# Reshaping a helical minibinder against a lipocalin-like protein

The starting design was a 71-residue minibinder with three helices, the first and third of which lay across the strands of its target, a lipocalin-like domain-containing protein.

Target sequence: MTKGIEGRWEIVSWRQEYDDGRCVYPFGETLEGFIDYSRDSDAMFCVLSRKPRTAFTTGGQWDAADADKARAYDEYLTYAGRYSFDGEQVTHHIQQCIFPNWQGTAQRRKVVRTSDDEITLVARIEEGTSEARTAILAWRRAAGGRA

Starting design: SPDRERFRELRRRSLRIALSDDEDPDYELSPEEFRALRRLARRFGEGNRDREALIAEALERQRRRRRRRRQ

Structure prediction before any mutation:
């Protein structure tokens, strides 16, 4: 039963389970966002944020205080590029990302199908260090499924 | 607690099975260990809807690997 992963998926949860037993939710338990795998091309993009975002208190778009910019960065993750899927793992070939160091990298995620409308993307992070952890992102197919 | 430590151990091994292409049999779980993992995951894993699916994936991959080794 290898249904494709094409279409839009809304985030349900994002947690990181550390090998030492810590469990953190990088954007909290009420985050929002989606990941979209194009049906007509190999394009993909992902947008995740804390809910709610913290509004800037001073300045305009380009001259806000450094602390406001840093917090905004901490509350938001977006990347876009291309994908390939082999039935078990999806590879994200990142072309643009809010964190510049991911640009040009290929990142693999195990895809675990949990129902017809739900998938979980799982990856190991910083293997072999004291910060080794499993990133677990649960997703539900968006209403309409074609957007 | 001893139950939480056991949960961490079994979960770490099961995630290795589910996620890694490395087929090290030292990470394999016995049927009793899978049952224990399921019980402990219900107890300690509240709010984590994907836990059973990941355990099932580990079991499925382990069974496939064992079948390949017997052929």
């Amino acid at each position: 039963m290898t249904k494709g992963i094409e279409g839009r998926w809304e985030i349900v949860s994002w947690r990181q389970e550390y090998d030492d037993g810590r469990c953190v939710y990088p954007f909290g338990e009420t985050l929002e966002g989606f990941i979209d795998y194009s049906r007509d091309s190999d394009a993909m993009f992902c947008v995740l944020s804390r809910k709610p975002r913290t509004a800037f208190t001073t300045g305009g778009q380009w001259d806000a205080a450094d602390a406001d910019k840093a917090r905004a960065y901490d509350e938001y993750l977006t990347y876009a590029g291309r994908y390939s899927f082999d039935g078990e793992q999806v590879t994200h070939h990142i072309q643009q990302c809010i964190f510049p160091n991911w640009q040009g990298t290929a990142q693999r995620r195990k895809v675990v199908r949990t129902s017809d409308d739900e998938i979980t993307l799982v990856a190991r992070i910083e293997e072999g260090t004291s910060e080794a952890r499993t990133a677990i992102l649960a997703w539900r197919r968006a209403a309409g499924g074609r957007a | 607690s001893p139950d939480r430590e056991r949960f961490r151990e079994l979960r770490r091994r099961s995630l290795r099975i589910a996620l890694s292409d490395d087929e090290d049999p030292d990470y394999e779980l016995s049927p009793e260990e899978f049952r224990a993992l399921r019980r402990l995951a219900r107890r300690f894993g509240e709010g984590n809807r994907d836990r059973e699916a990941l355990i099932a994936e580990a079991l499925e991959r382990q069974r496939r690997r064992r079948r390949r080794r017997r052929q």

All structures and outcomes here came from computation, and none was measured in an experiment.

On the binder's first helix, Arg11 formed a salt bridge with target Glu17, Leu15 rested on target Thr134, and Leu19 lay against target Lys110, Val122 and Arg124. The third helix supplied a run of charge pairs: binder Asp50, Arg51, Glu57 and Arg64 met target Arg15, Glu17, Lys110 and Glu88, respectively. Each variant was built on the best design up to that point, called the working design, and compared with it.

## 1. Lysine in place of Arg49

With lysine in place of Arg49, on the binder's third helix, predicted binding stayed about the same. The arginine had sat near target Arg140, another positive charge, whereas the lysine formed a salt bridge with target Glu118. That pairing looked more favorable but brought no clear benefit, so Arg49 stayed.

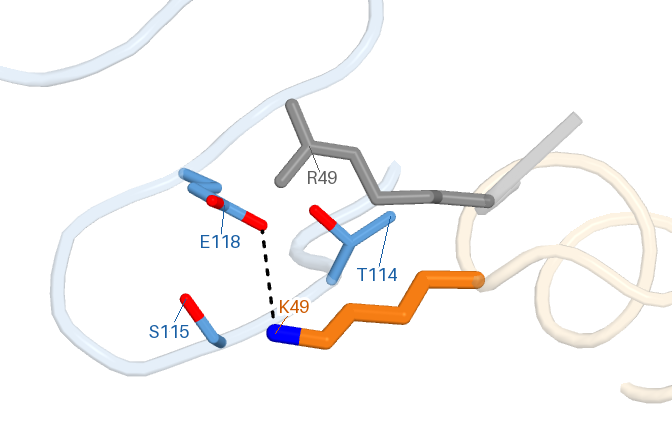
Lysine (orange) in place of Arg49 (gray) beside target Thr114, Ser115 and Glu118 (blue), with the old binder laid onto the new pose. Only one of the repeated predictions is pictured each time, with dashes for its possible hydrogen bonds; a bond that most other predictions lack is treated as absent in the text.

## 2. Alanine in place of Arg8, leucine in place of Arg16

The variant with alanine in place of Arg8 and leucine in place of Arg16 was expected to bind more strongly than the working design. On the first helix, Arg8 had leaned on target Gly21, and Arg16 had paired with target Glu127. The alanine only grazed Gly21, and the leucine just reached target Arg124.

These lighter contacts did not explain the gain, and neither mutation could be credited alone. Both were carried forward.

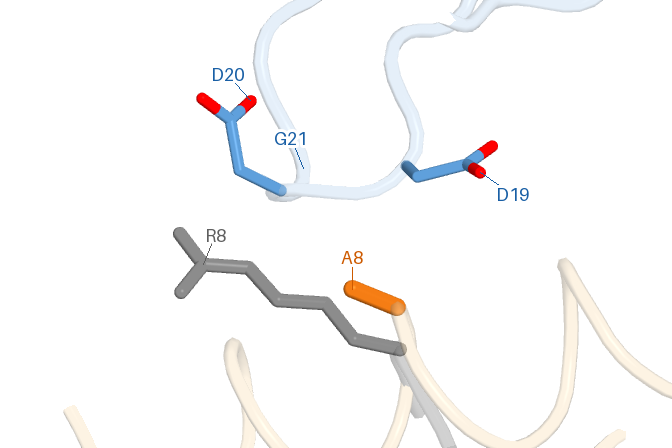
Alanine in place of Arg8, with target Asp19, Asp20 and Gly21.

## 3. Glutamate in place of Asp21

Against the working design, glutamate in place of Asp21 won on predicted binding by a wide margin. Neither residue, in the loop after the binder's first helix, held a steady target contact in this comparison.

Elsewhere, binder Arg11 gained hydrogen bonds to the backbone of target Tyr18 and Gly21 and no longer sat near positively charged target Arg15. Less favorably, binder Asn48 stopped resting on Arg15, and binder Glu46 approached the like charge of target Glu17. Lengthening the side chain by a carbon may have changed how the binder settled. Glu21 joined the working design.

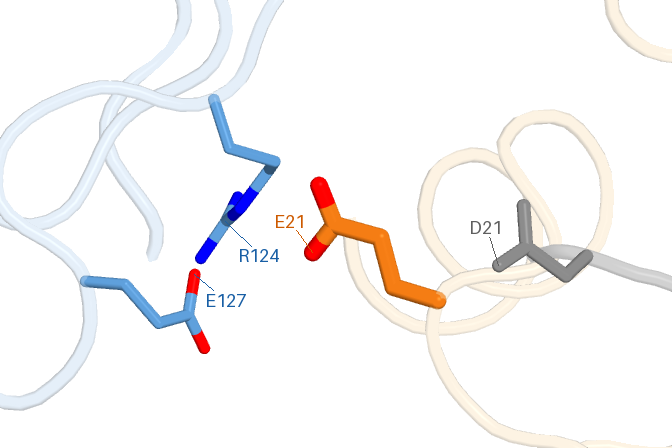
Glutamate in place of Asp21, with target Arg124 and Glu127 and the old binder superimposed on the new pose.

## 4. Tyrosine in place of Leu15

Tyrosine in place of Leu15 was predicted to leave affinity about where it was. From the first helix, the tyrosine kept leucine's contact with target Thr134, extended onto target Ile136 and Glu17, and hydrogen-bonded to the latter.

Binder Leu19 and Leu54 also gained packing, but binder Arg11 lost its bond to target Gly21, and binder Arg64 neared positively charged target Lys110. The gains and losses may have cancelled. Leu15 was retained.

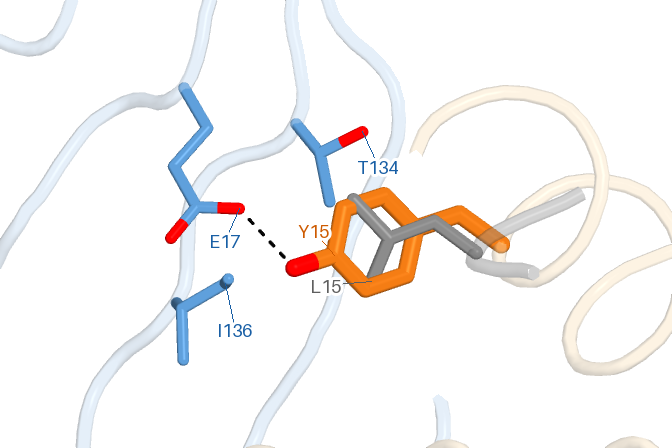
Tyrosine in place of Leu15, with target Glu17, Thr134 and Ile136.

## 5. Lysine in place of Arg11, glutamine in place of Arg51

Lysine in place of Arg11, together with glutamine in place of Arg51, was a large predicted setback. Both arginines had formed salt bridges with target Glu17. The lysine kept its bridge but lost the hydrogen bonds to the backbone of target Tyr18, Gly21 and Arg22. The neutral glutamine merely brushed target Arg15 and Glu17.

Arginine's broad tip can donate more hydrogen bonds than lysine's, so either the thinner bonding network or the missing charge could have mattered. Both arginines stayed.

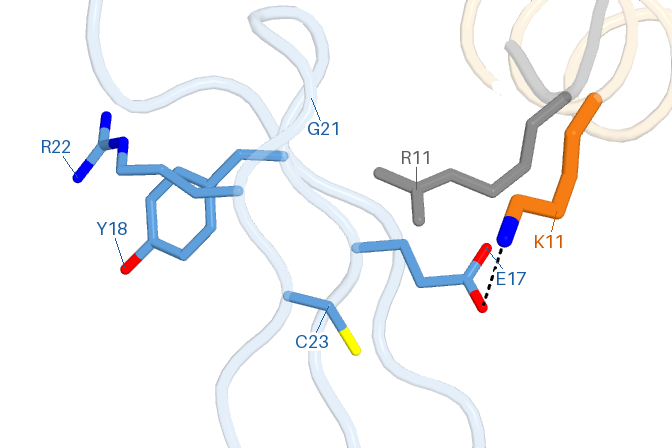
Lysine in place of Arg11, with target Glu17, Tyr18, Gly21, Arg22 and Cys23.

## 6. Tyrosine in place of Ala8

With tyrosine in place of Ala8, predicted binding fell sharply. The alanine, on the first helix, had skimmed target Asp19, Asp20 and Gly21. The variant could not be placed reliably on the target, leaving no new contacts to interpret. A rigid ring may have suited this spot poorly, and Ala8 remained.

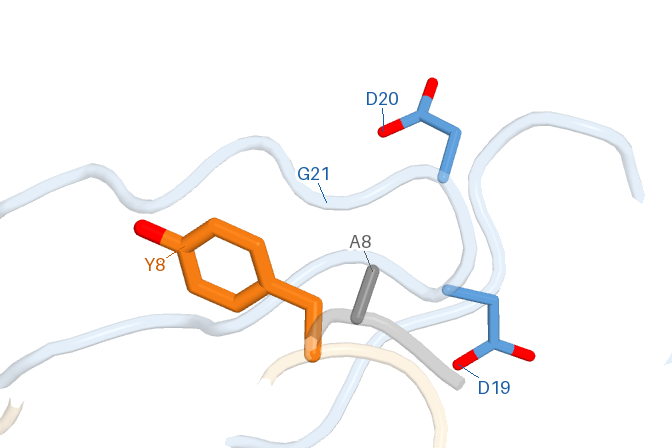
Tyrosine in place of Ala8, with target Asp19, Asp20 and Gly21.

## 7. Tyrosine in place of Ala18, aspartate in place of Glu21

The variant with tyrosine in place of Ala18 and aspartate in place of Glu21 was expected to bind far more weakly. The backbone of Ala18, on the first helix, had hydrogen-bonded to target Lys110, while Glu21 had lacked a steady partner.

No trustworthy bound arrangement emerged. Because the aspartate reversed an earlier large gain, the tyrosine could not be assigned the blame. Neither mutation was kept.

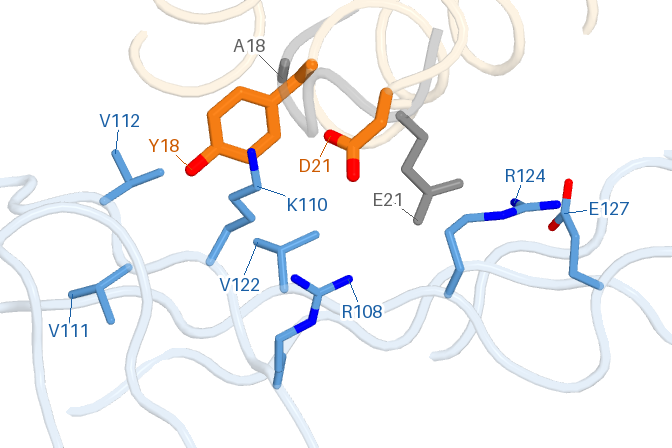
Tyrosine in place of Ala18 and aspartate in place of Glu21, with target residues including Arg108, Lys110, Val112 and Arg124.

## 8. Glycine in place of Arg49

Against the working design, glycine in place of Arg49 lost on predicted binding. By now the arginine formed a salt bridge with target Glu118, though it remained near target Arg140. Glycine offered only a faint touch on target Thr114, and binder Arg11 lost its bonds to target Tyr18 and Gly21.

Since lysine had been tolerated here, the loss plausibly reflected the missing positive charge, glycine's tendency to loosen helices, or both. Arg49 stayed.

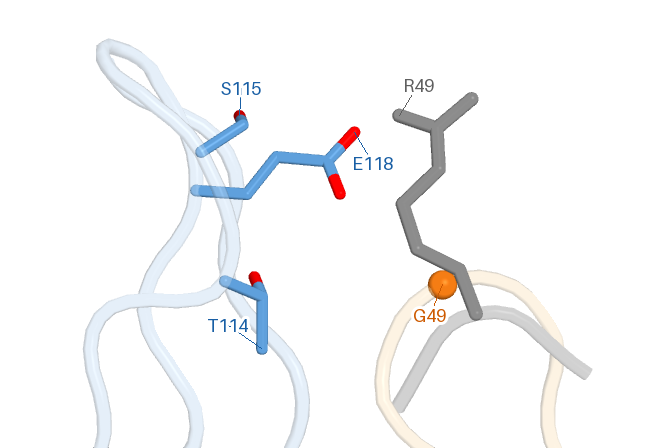
Glycine in place of Arg49, with target Thr114, Ser115 and Glu118.

## 9. Leucine in place of Ser14

Leucine in place of Ser14 was predicted to reduce affinity greatly. The serine, on the first helix, had made no lasting target contact, and the variant's placement was uncertain, so contacts offered no explanation. The larger side chain might have disturbed the binder's own fold. It was discarded.

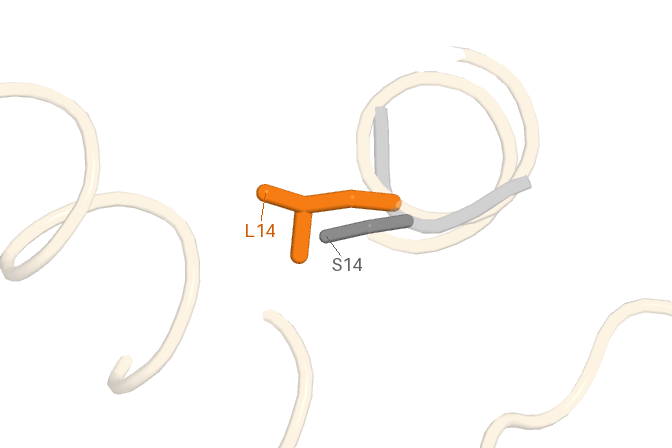
Leucine in place of Ser14, with the variant laid onto the earlier design's pose and no target residue near enough to draw.

## 10. Isoleucine in place of Asp50

Isoleucine in place of Asp50 was a predicted improvement. This third-helix position gave up its salt bridge with target Arg15 and instead nestled against target Ala138, a small nonpolar residue suited to a hydrophobic partner.

Binder Glu46 took over the pairing with Arg15, which may have made the aspartate dispensable. The gain came even though binder Arg11 moved near Arg15 and lost its bonds to target Tyr18 and Gly21. Ile50 was carried forward.

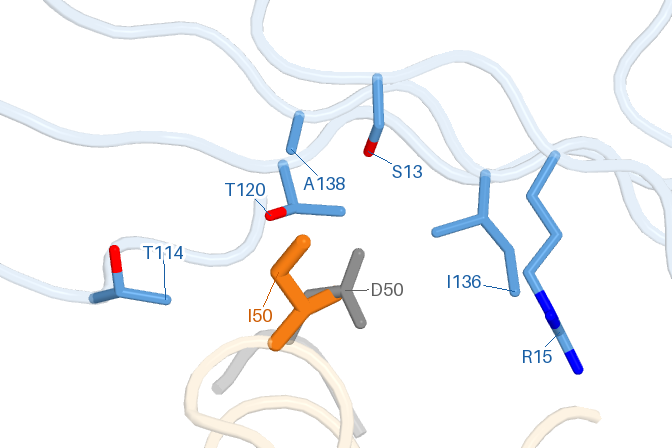
Isoleucine in place of Asp50, with target residues including Arg15, Thr120, Ile136 and Ala138.

## 11. Tyrosine in place of Ala41

With tyrosine in place of Ala41, on the second helix, computed binding dropped steeply. Neither side chain engaged the target steadily. Nevertheless, binder Ala18 lost its hydrogen bond to target Lys110, binder Arg49 no longer lay against target Glu118, and binder Glu57 approached negatively charged target Glu88. The added bulk may have shifted the helices that formed the interface. Ala41 was retained.

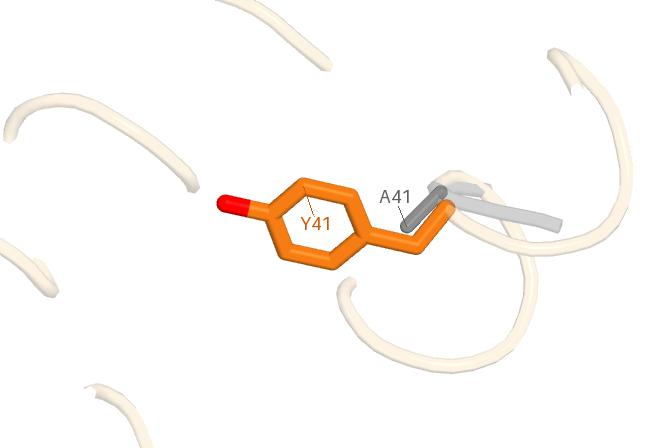
Tyrosine in place of Ala41, with no target residue close enough to show.

## 12. Tyrosine in place of Ala8, alongside Ile50

The variant with tyrosine in place of Ala8, now on the design carrying Ile50, was expected to bind more weakly. This time the ring settled against target Gly21, which alanine had only skimmed, while binder Arg49 lost its packing against target Glu118. The contacts gave no clear cause, but tyrosine had now been disfavored in two backgrounds. Ala8 stayed.

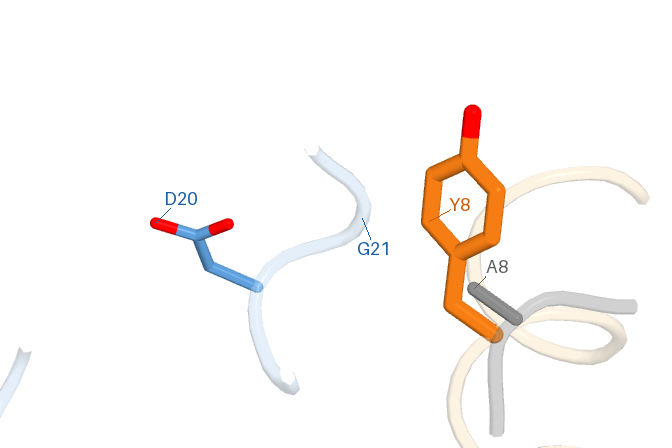
Tyrosine in place of Ala8, with target Asp20 and Gly21.

## 13. Glutamate in place of Ala36

Against the working design, glutamate in place of Ala36 roughly tied on predicted binding. This second-helix position had no consistent target contact before or after, so the new charge presumably faced solvent. The mutation was not adopted.

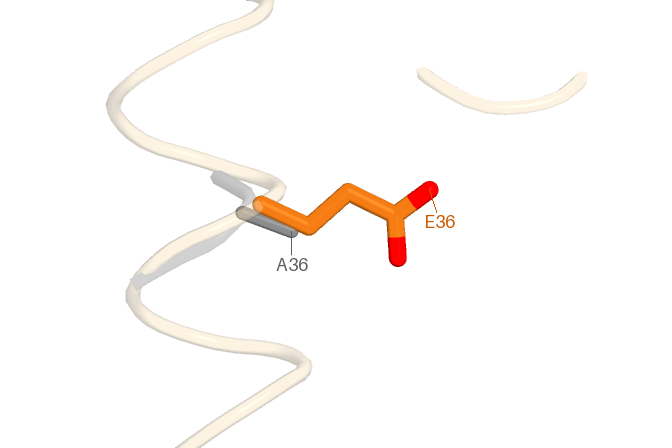
Glutamate in place of Ala36, with no target residue within drawing range.

## 14. Glutamine in place of Ala18, asparagine in place of Arg64

Glutamine in place of Ala18 and asparagine in place of Arg64 were together predicted to reduce affinity. The glutamine lay against target Lys110, but alanine's backbone hydrogen bond to that residue was gone. On the third helix, the short, neutral asparagine gave up arginine's salt bridge with target Glu88. Either loss could have been responsible, and neither mutation was kept.

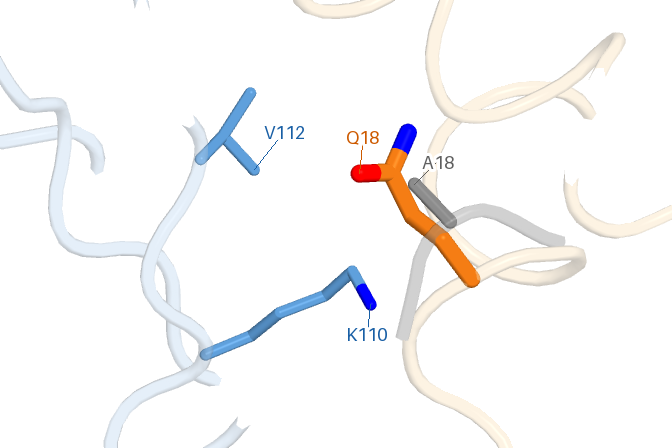
Glutamine in place of Ala18, with target Lys110 and Val112.

## 15. Aspartate in place of Arg51, isoleucine in place of Arg64

Aspartate in place of Arg51, combined with isoleucine in place of Arg64, was a major predicted setback. The arginines' salt bridges with target Glu17 and Glu88 vanished, and neither replacement found a steady partner. Aspartate would also tend to repel Glu17.

Binder Glu21 lost a salt bridge it had by then acquired with target Arg108, and binder Ala18 lost its bond to target Lys110. New contacts from binder Phe44 and Glu46 evidently did not compensate. Both arginines remained.

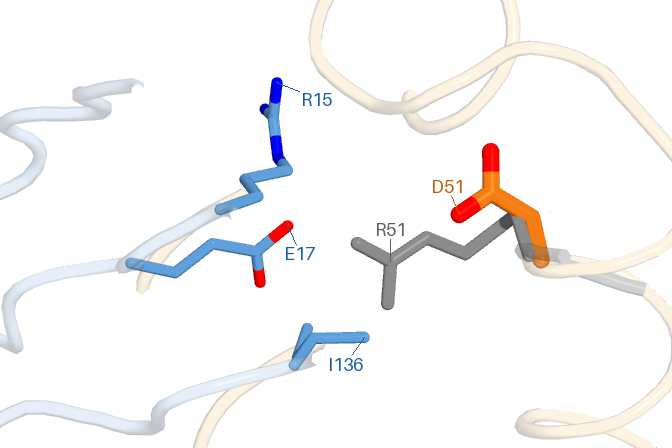
Aspartate in place of Arg51, with target Arg15, Glu17 and Ile136.

## 16. Tyrosine in place of Glu57, glutamate in place of Arg61

With tyrosine in place of Glu57 and glutamate in place of Arg61, both on the third helix, predicted binding went down sharply. The tyrosine still touched target Val112 but lost the packing and salt bridge with target Lys110. Reversing the charge at position 61 removed a possible repulsion from Lys110, but also a salt bridge with target Glu88.

Binder Ala18 again lost its bond to Lys110. The broken charge pairs probably contributed, though their shares could not be separated. Neither mutation was kept.

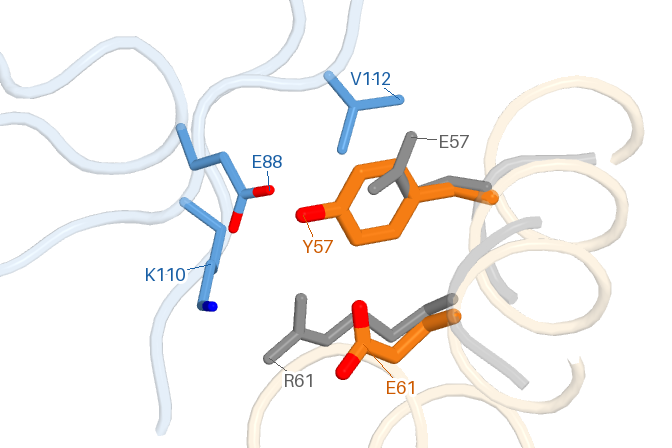
Tyrosine in place of Glu57 and glutamate in place of Arg61, with target Glu88, Lys110 and Val112.

## The resulting design and the target's preferences

The best design carried alanine in place of Arg8, leucine in place of Arg16, glutamate in place of Asp21 and isoleucine in place of Asp50. Its interface was modelled with confidence, and it was predicted to bind far better than the start.

Final design: SPDRERFAELRRRSLLIALSEDEDPDYELSPEEFRALRRLARRFGEGNRIREALIAEALERQRRRRRRRRQ

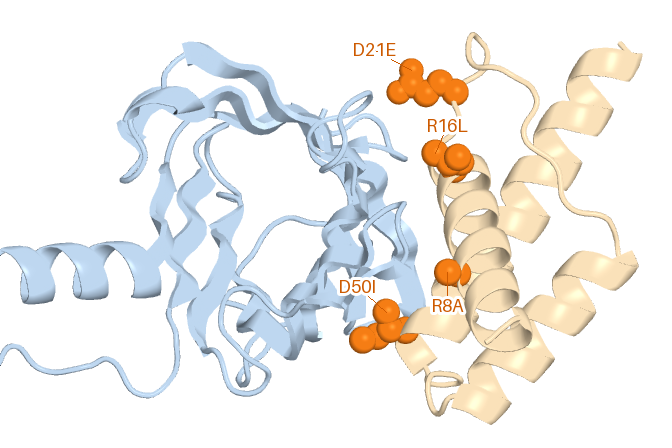
The whole final complex, with the target pale blue, the binder pale orange and the side chains that differ from the start as orange spheres.

The predictions favored nonpolar contacts along the target's strands. Binder Leu15 met target Thr134, Leu16 and Leu19 gathered around target Arg124, and Ile50, Ala53 and Leu54 covered target Ala138, Thr114 and Ile136, respectively.

Around these, they favored complementary charges: binder Arg11 and Arg51 for target Glu17, Arg61 and Arg64 for target Glu88, and arginine or lysine at position 49 for target Glu118. Binder glutamates at 21, 46 and 57 answered target Arg108, Arg15 and Lys110. Several of these roles were inferred only from contacts or paired mutations.

The predictions went against variants that stripped charge from the partners of target Glu17, Glu88, Lys110 or Glu118. They also disfavored tyrosine at binder positions 8 and 41 and leucine at 14. Small residues were the safer choice at those sites, and possibly at 18, even where they made little contact with the target.